# Designing a minibinder against acylphosphatase

The target is an acylphosphatase from Gammaproteobacteria, a small enzyme that hydrolyzes acyl phosphates. The site is a glycine-containing loop, the helix after it and neighboring loops, approached by two helices of a 92-residue binder.

Target sequence: MQKKAINCIVSGRVQGVGFRMSTSQQCKLLGLKGWVRNLDNGNVEVYVCGDQNLLIQIHKWLLHGPSLAKVINVECVNTDYQEYEDFSIR

Starting binder: MPSRFEGLSPKEIRDEYDEAFEMVYTAIEEIESKEERDFVDKVLLIILKRLKRALERQARNYEDNGDFDPEVFETIYDRIESVVRAYRRRRR

The two are predicted to dock like this:
């Protein structure tokens, strides 16, 4: 269908555990574009754009993250679509 | 001689872990994305995956217990770096 975008804030034990790299790997496998970054408050921010069904899949994955992560909360909001060539780690 | 990772703050420790994870994930991804992998590629992939697991165990110990051993971390970091360099030289 129509391409969509979400911005997600992930909280918990999510820095120093390979979260950004694992998120990038998952997004690339799904063909999703965007970026992921660490926030100064210890959270991780993810912007993901692409097919709505695949956005639902990455949202589900973010609830758990890589095995070392302990995700407490994932808050995703629909946001403006922006065109990206790939998925990057910031 | 003290490790170059001595005296890091908790944030710096997590940043160094994430840098090490980036090296090993990137190399694994590069090898796994090849259409054809030879015997050396397969061996390097096994080694990188073992180093990733060792890194994960150390990161878990830090997050669970607050234990960060700069010398152990440096050993794992240097091994990852060495394998990545060997792959990069051979890739060409």
């Amino acid at each position: 269908m129509q391409k969509k975008a979400i911005n997600c804030i992930v909280s918990g034990r999510v820095q120093g555990v390979g979260f950004r790299m694992s998120t990038s790997q998952q997004c690339k496998l799904l063909g999703l574009k965007g970026w992921v970054r660490n926030l100064d408050n210890g959270n991780v921010e993810v912007y993901v754009c692409g097919d709505q069904n695949l956005l639902i899949q990455i949202h589900k994955w973010l609830l758990h993250g890589p095995s070392l992560a302990k995700v407490i909360n994932v808050e995703c909001v629909n946001t403006d679509y922006q065109e990206y060539e790939d998925f990057s780690i910031r | 001689m003290p490790s170059r990772f001595e005296g890091l703050s908790p944030k710096e420790i997590r940043d160094e872990y994430d840098e090490a994870f980036e090296m090993v994930y990137t190399a694994i991804e590069e090898i796994e994305s090849k259409e054809e992998r030879d015997f050396v590629d397969k061996v390097l992939l096994i080694i990188l995956k073992r180093l990733k697991r060792a890194l994960e165990r150390q990161a878990r110990n830090y997050e669970d217990n607050g234990d960060f051993d700069p010398e152990v971390f440096e050993t794992i970091y240097d091994r990852i770096e060495s394998v990545v360099r060997a792959y990069r030289r051979r890739r060409r």

All structures and binding changes here are computed, not measured. Each variant is built on the running best and compared with it.

## The target's helix and its flanking loops

Binder E29, on helix 1, forms a salt bridge with target K28. Does E29F improve, impair or maintain binding?

Prediction: It likely impairs it. F29 rests against target Q25, K28 and L29, but this packing apparently fails to repay the lost charge pair.

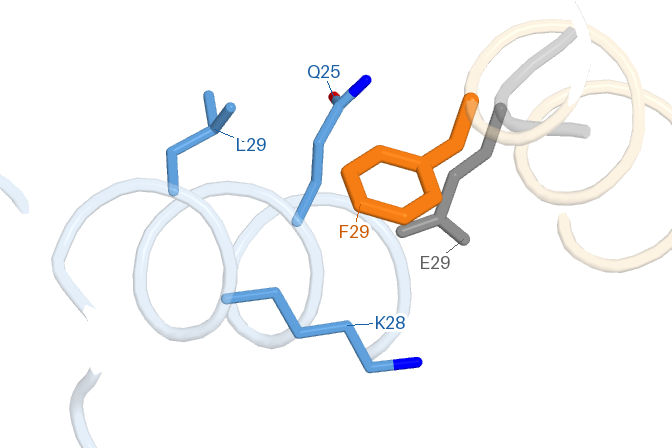
E29F beside target Q25, K28 and L29, with the old side chain gray, the new one orange and target residues blue. Only one of the repeated predictions is pictured each time, with dashes for its possible hydrogen bonds; a bond that most other predictions lack is treated as absent in the text.

Binder E56, on helix 2, only grazes target L68. Does E56Y make the association less stable?

Prediction: Yes, it becomes less stable. Y56 packs against L68, so the contacts do not explain the decline.

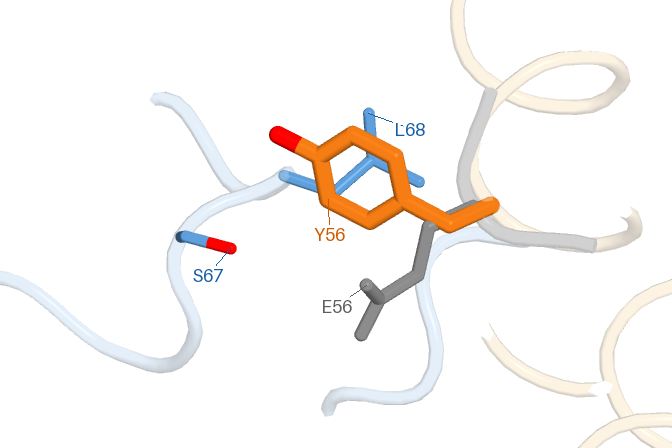
E56Y near target S67 and L68.

Binder Y25 lies against target M21 and hydrogen-bonds to S22, while binder D64 pairs with target R13. Is binding up, down or flat after Y25W with D64S?

Prediction: Down. W25 contacts target M21, S22 and Q25, and binder E22 gains a salt bridge with R20 and packing against I89. However, the S22 hydrogen bond is gone and S64 makes no lasting contact. Either substitution could be responsible.

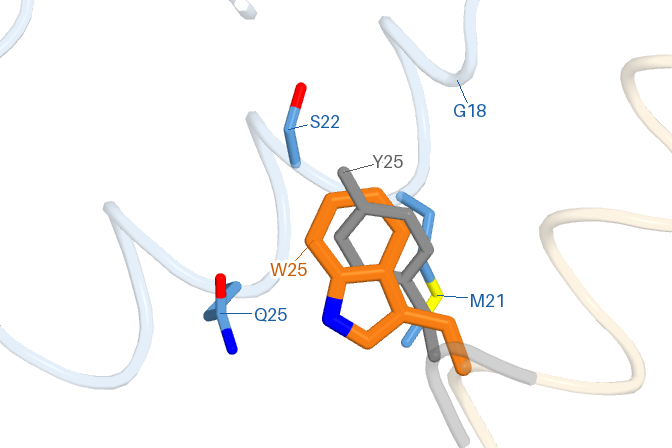
Y25W with target G18, M21, S22 and Q25.

Binder F21 covers target V17 and G18, and binder E56 brushes L68. Should F21L with E56A be prioritized when choosing binders to make?

Prediction: No, binding falls sharply, and no reliable placement on the target emerges. Leucine may cover the loop less well than a flat ring, though E56A could contribute.

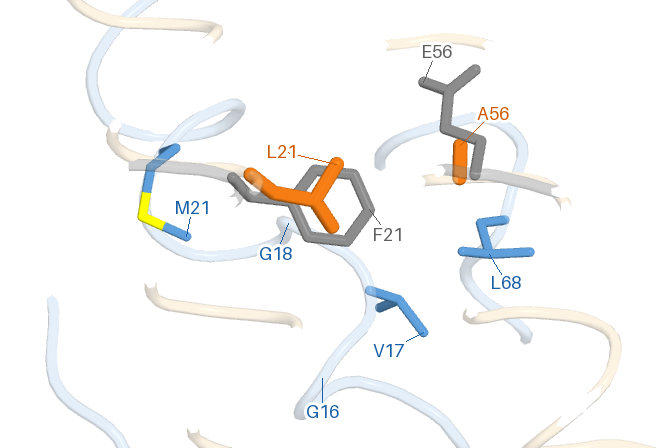
F21L and E56A laid onto the earlier design's pose, near target G16, V17, G18, M21 and L68.

Binder R14 rests on target Q15 and G16. Binder D18 hydrogen-bonds to N38 and the backbone of G16, V17 and G18, and touches M21. With R14N and D18Q, does the binder become less sticky?

Prediction: Yes, far less sticky, and it sits differently. N14 touches target M21 and hydrogen-bonds to S22 and Q25, while Q18 bonds to S22. Backbone NH groups in a loop can cradle a carboxylate, so losing aspartate is a plausible cause, although R14N is not tested separately.

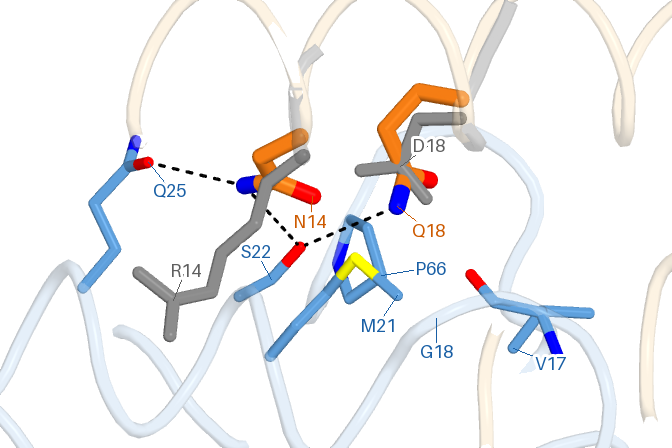
D18Q and R14N, with the old binder laid onto the new pose, near target V17, G18, M21, S22 and Q25.

Binder E63, on helix 2, lies against target R13. Where does E63H land relative to the running best?

Prediction: Far above it, and it becomes the running best. H63 keeps the R13 contact, packs against G16 and V17, and hydrogen-bonds to the G16 backbone, while binder R14 leaves G16. Histidine probably suits this exposed loop because its ring offers both a flat face and a hydrogen-bonding edge.

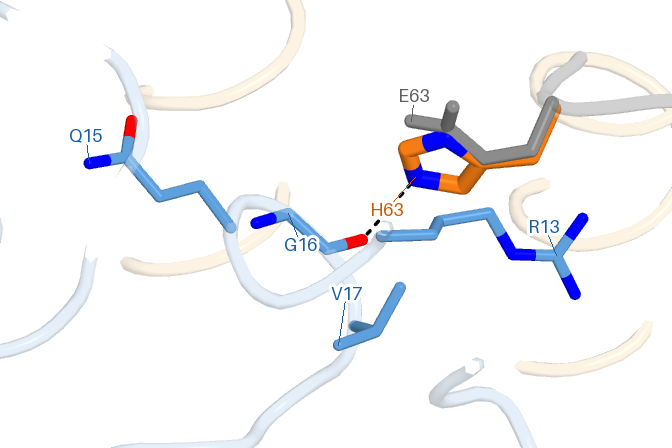
E63H with target R13, Q15, G16 and V17.

Binder D18 holds the target's loop backbone and N38, while binder Y25 contacts M21 and S22. Do D18K and Y25N together improve, impair or maintain binding?

Prediction: They likely impair it severely, leaving no dependable bound arrangement. Lysine puts a positive charge where the loop seems to favor a negative one, and asparagine offers M21 little nonpolar surface. Their shares cannot be separated.

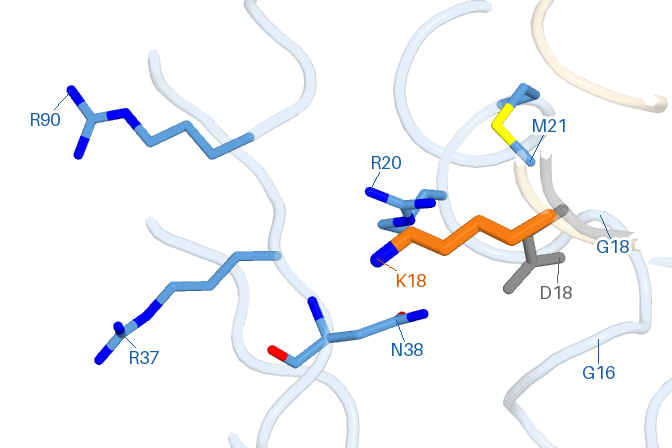
D18K laid onto the earlier design's pose, near target G16, G18, R20, M21 and N38.

## Along the target's helix

Binder E19 has no persistent target contact, and binder E29 pairs with K28. Does E19D with E29F make the association less stable?

Prediction: No, stability is about the same, and neither substitution is kept. D19 just reaches target R20, and F29 packs against Q25 and L29. Binder Y25 trades its S22 hydrogen bond for one to Q25 involving the backbone. Gains and losses may cancel.

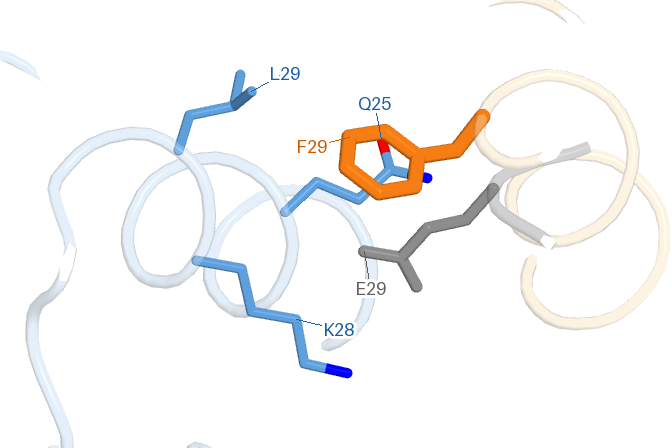
E29F with target Q25, K28 and L29.

Binder Y25 rests on target M21 and hydrogen-bonds to S22. Is binding up, down or flat after Y25L?

Prediction: Up, and L25 joins H63 in the running best. Leucine keeps the M21 packing and makes a backbone hydrogen bond with target Q25. Binder R14 now bonds to Q15, and binder E22 pairs with R20 and touches I89. A compact nonpolar side chain may let helix 1 settle more favorably.

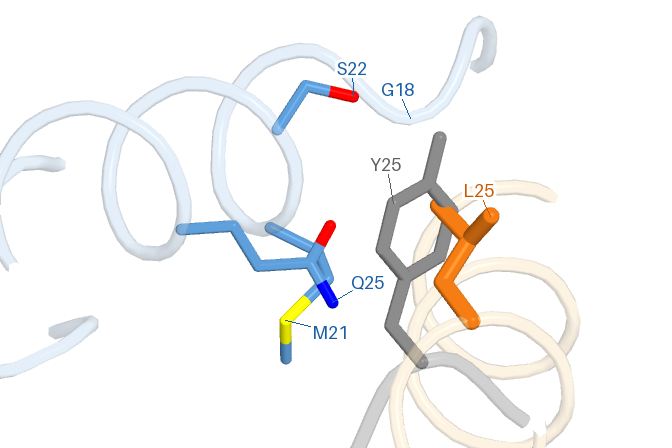
Y25L with target G18, M21, S22 and Q25.

## Around the target's G16 loop and L68

Binder R60, on helix 2, leans on target L68. Should R60L be prioritized?

Prediction: There is no particular reason to; binding is about unchanged, so R60 stays. L60 only skims target R13 and L68, suggesting that arginine's contact contributes little.

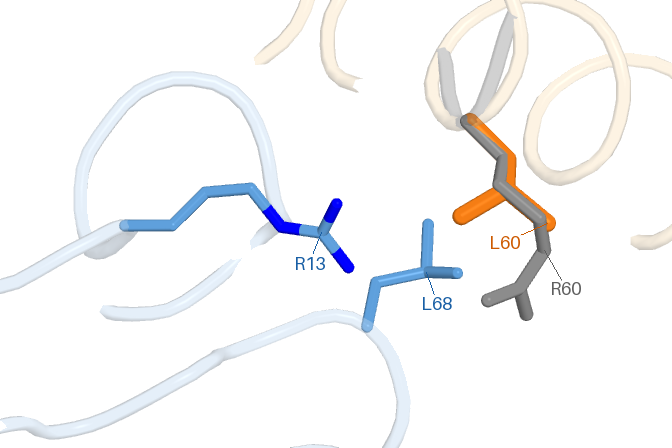
R60L between target R13 and L68.

Binder F21 now packs against target G16, V17, G18 and L68. With F21P, does the binder become less sticky?

Prediction: Yes, much less sticky. The binder shifts to another position, with P21 making no stable target contact. Proline removes the ring that covered the loop and probably also distorts helix 1.

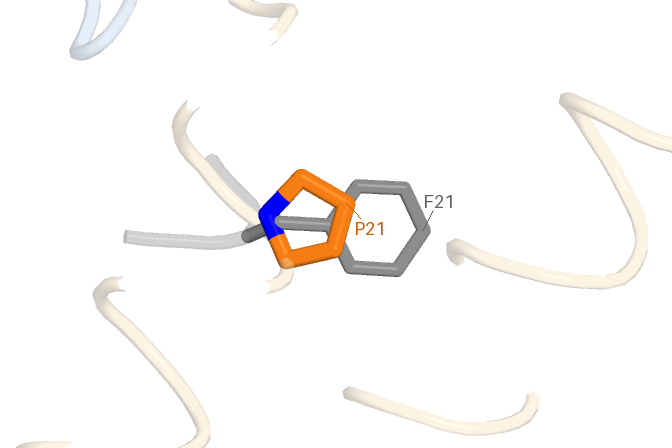
F21P, with the old binder laid onto the new pose and no target residue near enough to draw.

Binder F21 covers that same patch, while binder E22 pairs with target R20 and touches M21 and I89. Where does F21G with E22R land relative to the running best?

Prediction: Far below it, with no trustworthy docking arrangement. Glycine strips away the packing surface, and arginine would face the like-charged R20. Either could be enough.

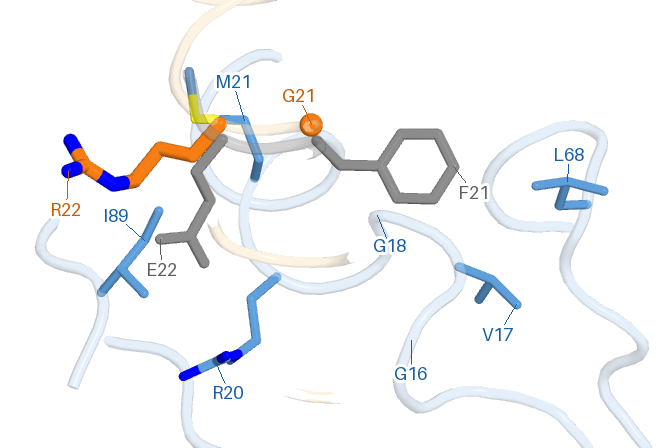
E22R and F21G near target G16, V17, G18, R20, M21, L68 and I89.

## Facing target R20 and M21

Binder L25 packs against target M21 and has a backbone hydrogen bond with Q25. Does L25F improve, impair or maintain binding?

Prediction: It likely impairs it. F25 contacts M21 and Q25, but the hydrogen bond disappears and binder E22 loses R20 and I89. As with tyrosine, the ring may be bulkier than this spot prefers.

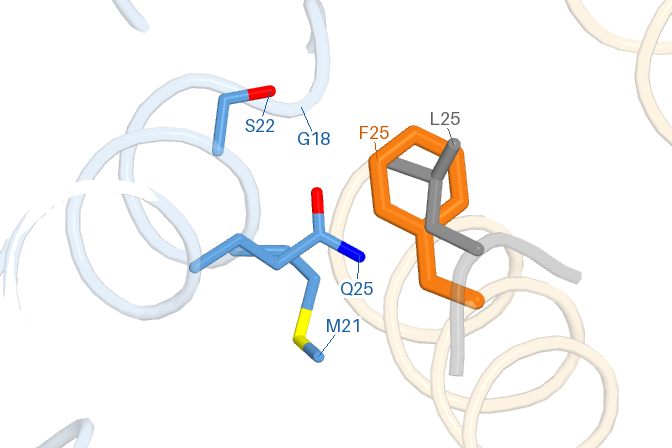
L25F with target G18, M21, S22 and Q25.

Binder E22 pairs with target R20 and touches M21 and I89, while binder E29 now packs against and hydrogen-bonds to Q25. Does E22D with E29F make the association less stable?

Prediction: No, it becomes more stable, and both substitutions enter the running best. D22 keeps R20 and M21 but not I89, and F29 packs against Q25 and L29. Binder E19 gains a salt bridge with R20, while binder F21 leaves L68. The shorter acid may let both carboxylates share R20, and F29 no longer displaces a K28 salt bridge. Neither substitution can be credited alone.

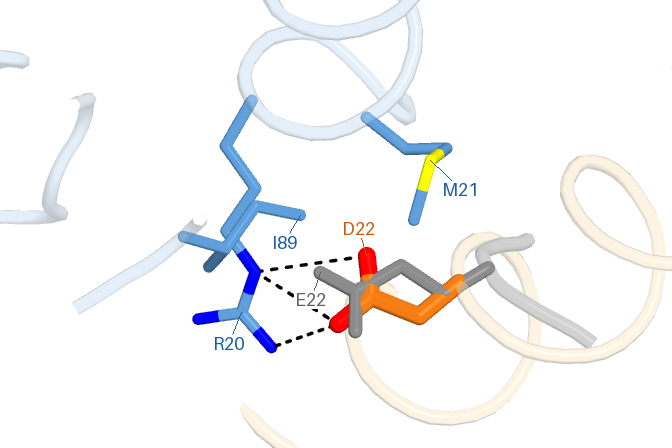
E22D with target R20, M21 and I89.

Binder D22 pairs with target R20 and rests on M21. Is binding up, down or flat after D22P?

Prediction: Far down. P22 still touches M21, but the salt bridge is gone. Binder F21 regains L68, while binder K11 and R14 lose target D40 and Q15, respectively. Helix distortion probably compounds the lost charge.

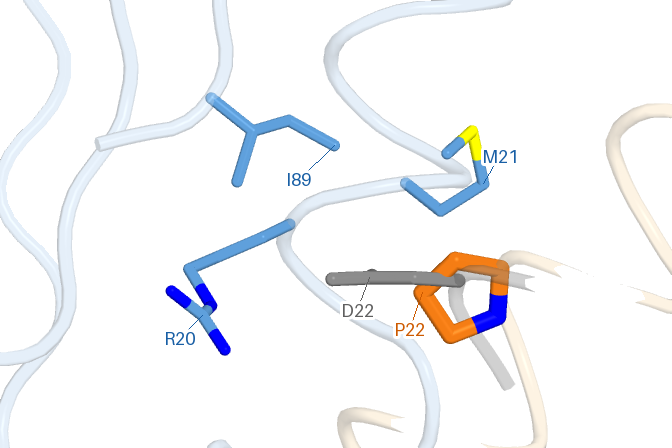
D22P with target R20, M21 and I89.

Starting again from binder D22, with its R20 and M21 contacts, should D22N be prioritized?

Prediction: No, binding falls. N22 keeps only M21. Binder E19 also loses R20, while binder D18 pairs with R20 and gives up N38. Binder K11 leaves D40, and binder F21 regains L68. Because asparagine is nearly aspartate's size, the missing charge is the likely cause.

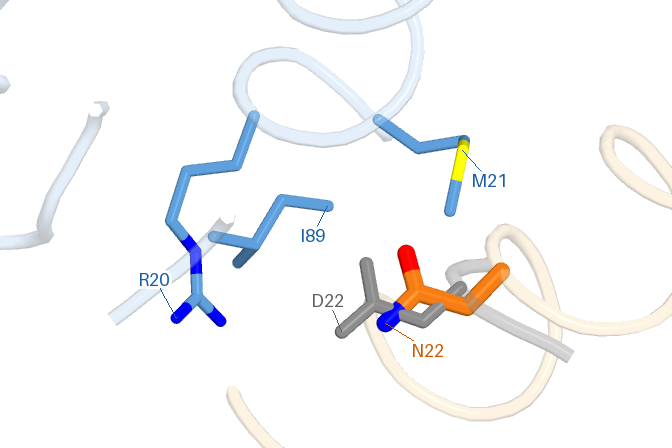
D22N with target R20, M21 and I89.

## What the target wants

The best design overall carries E22D, Y25L, E29F and E63H. It has a confidently modelled interface and is predicted to bind far better than the starting binder.

Final binder: MPSRFEGLSPKEIRDEYDEAFDMVLTAIFEIESKEERDFVDKVLLIILKRLKRALERQARNYHDNGDFDPEVFETIYDRIESVVRAYRRRRR

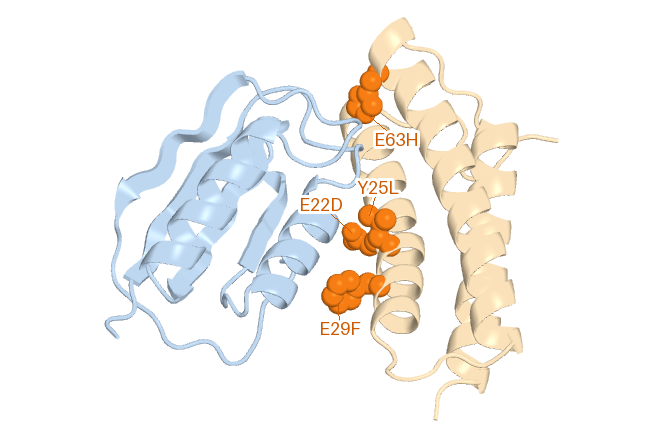
The final complex, with the target pale blue, the binder pale orange and side chains that differ from the start as orange spheres.

At the target's G16–G18 loop, the predictions favor aspartate at binder position 18 to meet the backbone, phenylalanine at 21 to cover it, and histidine at 63 to pack and hydrogen-bond. Histidine is the clearest single gain. Every variant replacing D18 or F21 fares far worse, although most carry a second substitution.

Along the target's helix, they favor an acid at binder position 22, joined by E19, facing R20, and leucine at 25 against M21. Phenylalanine at 29 depends on context, appearing in worse, unchanged and better variants. At the edges, binder K11 and D64 pair with target D40 and R13, and position 60 tolerates leucine.

The predictions argue against proline at binder positions 21 and 22, removing the negative charge at 22, aromatic bulk at 25 and tyrosine at 56.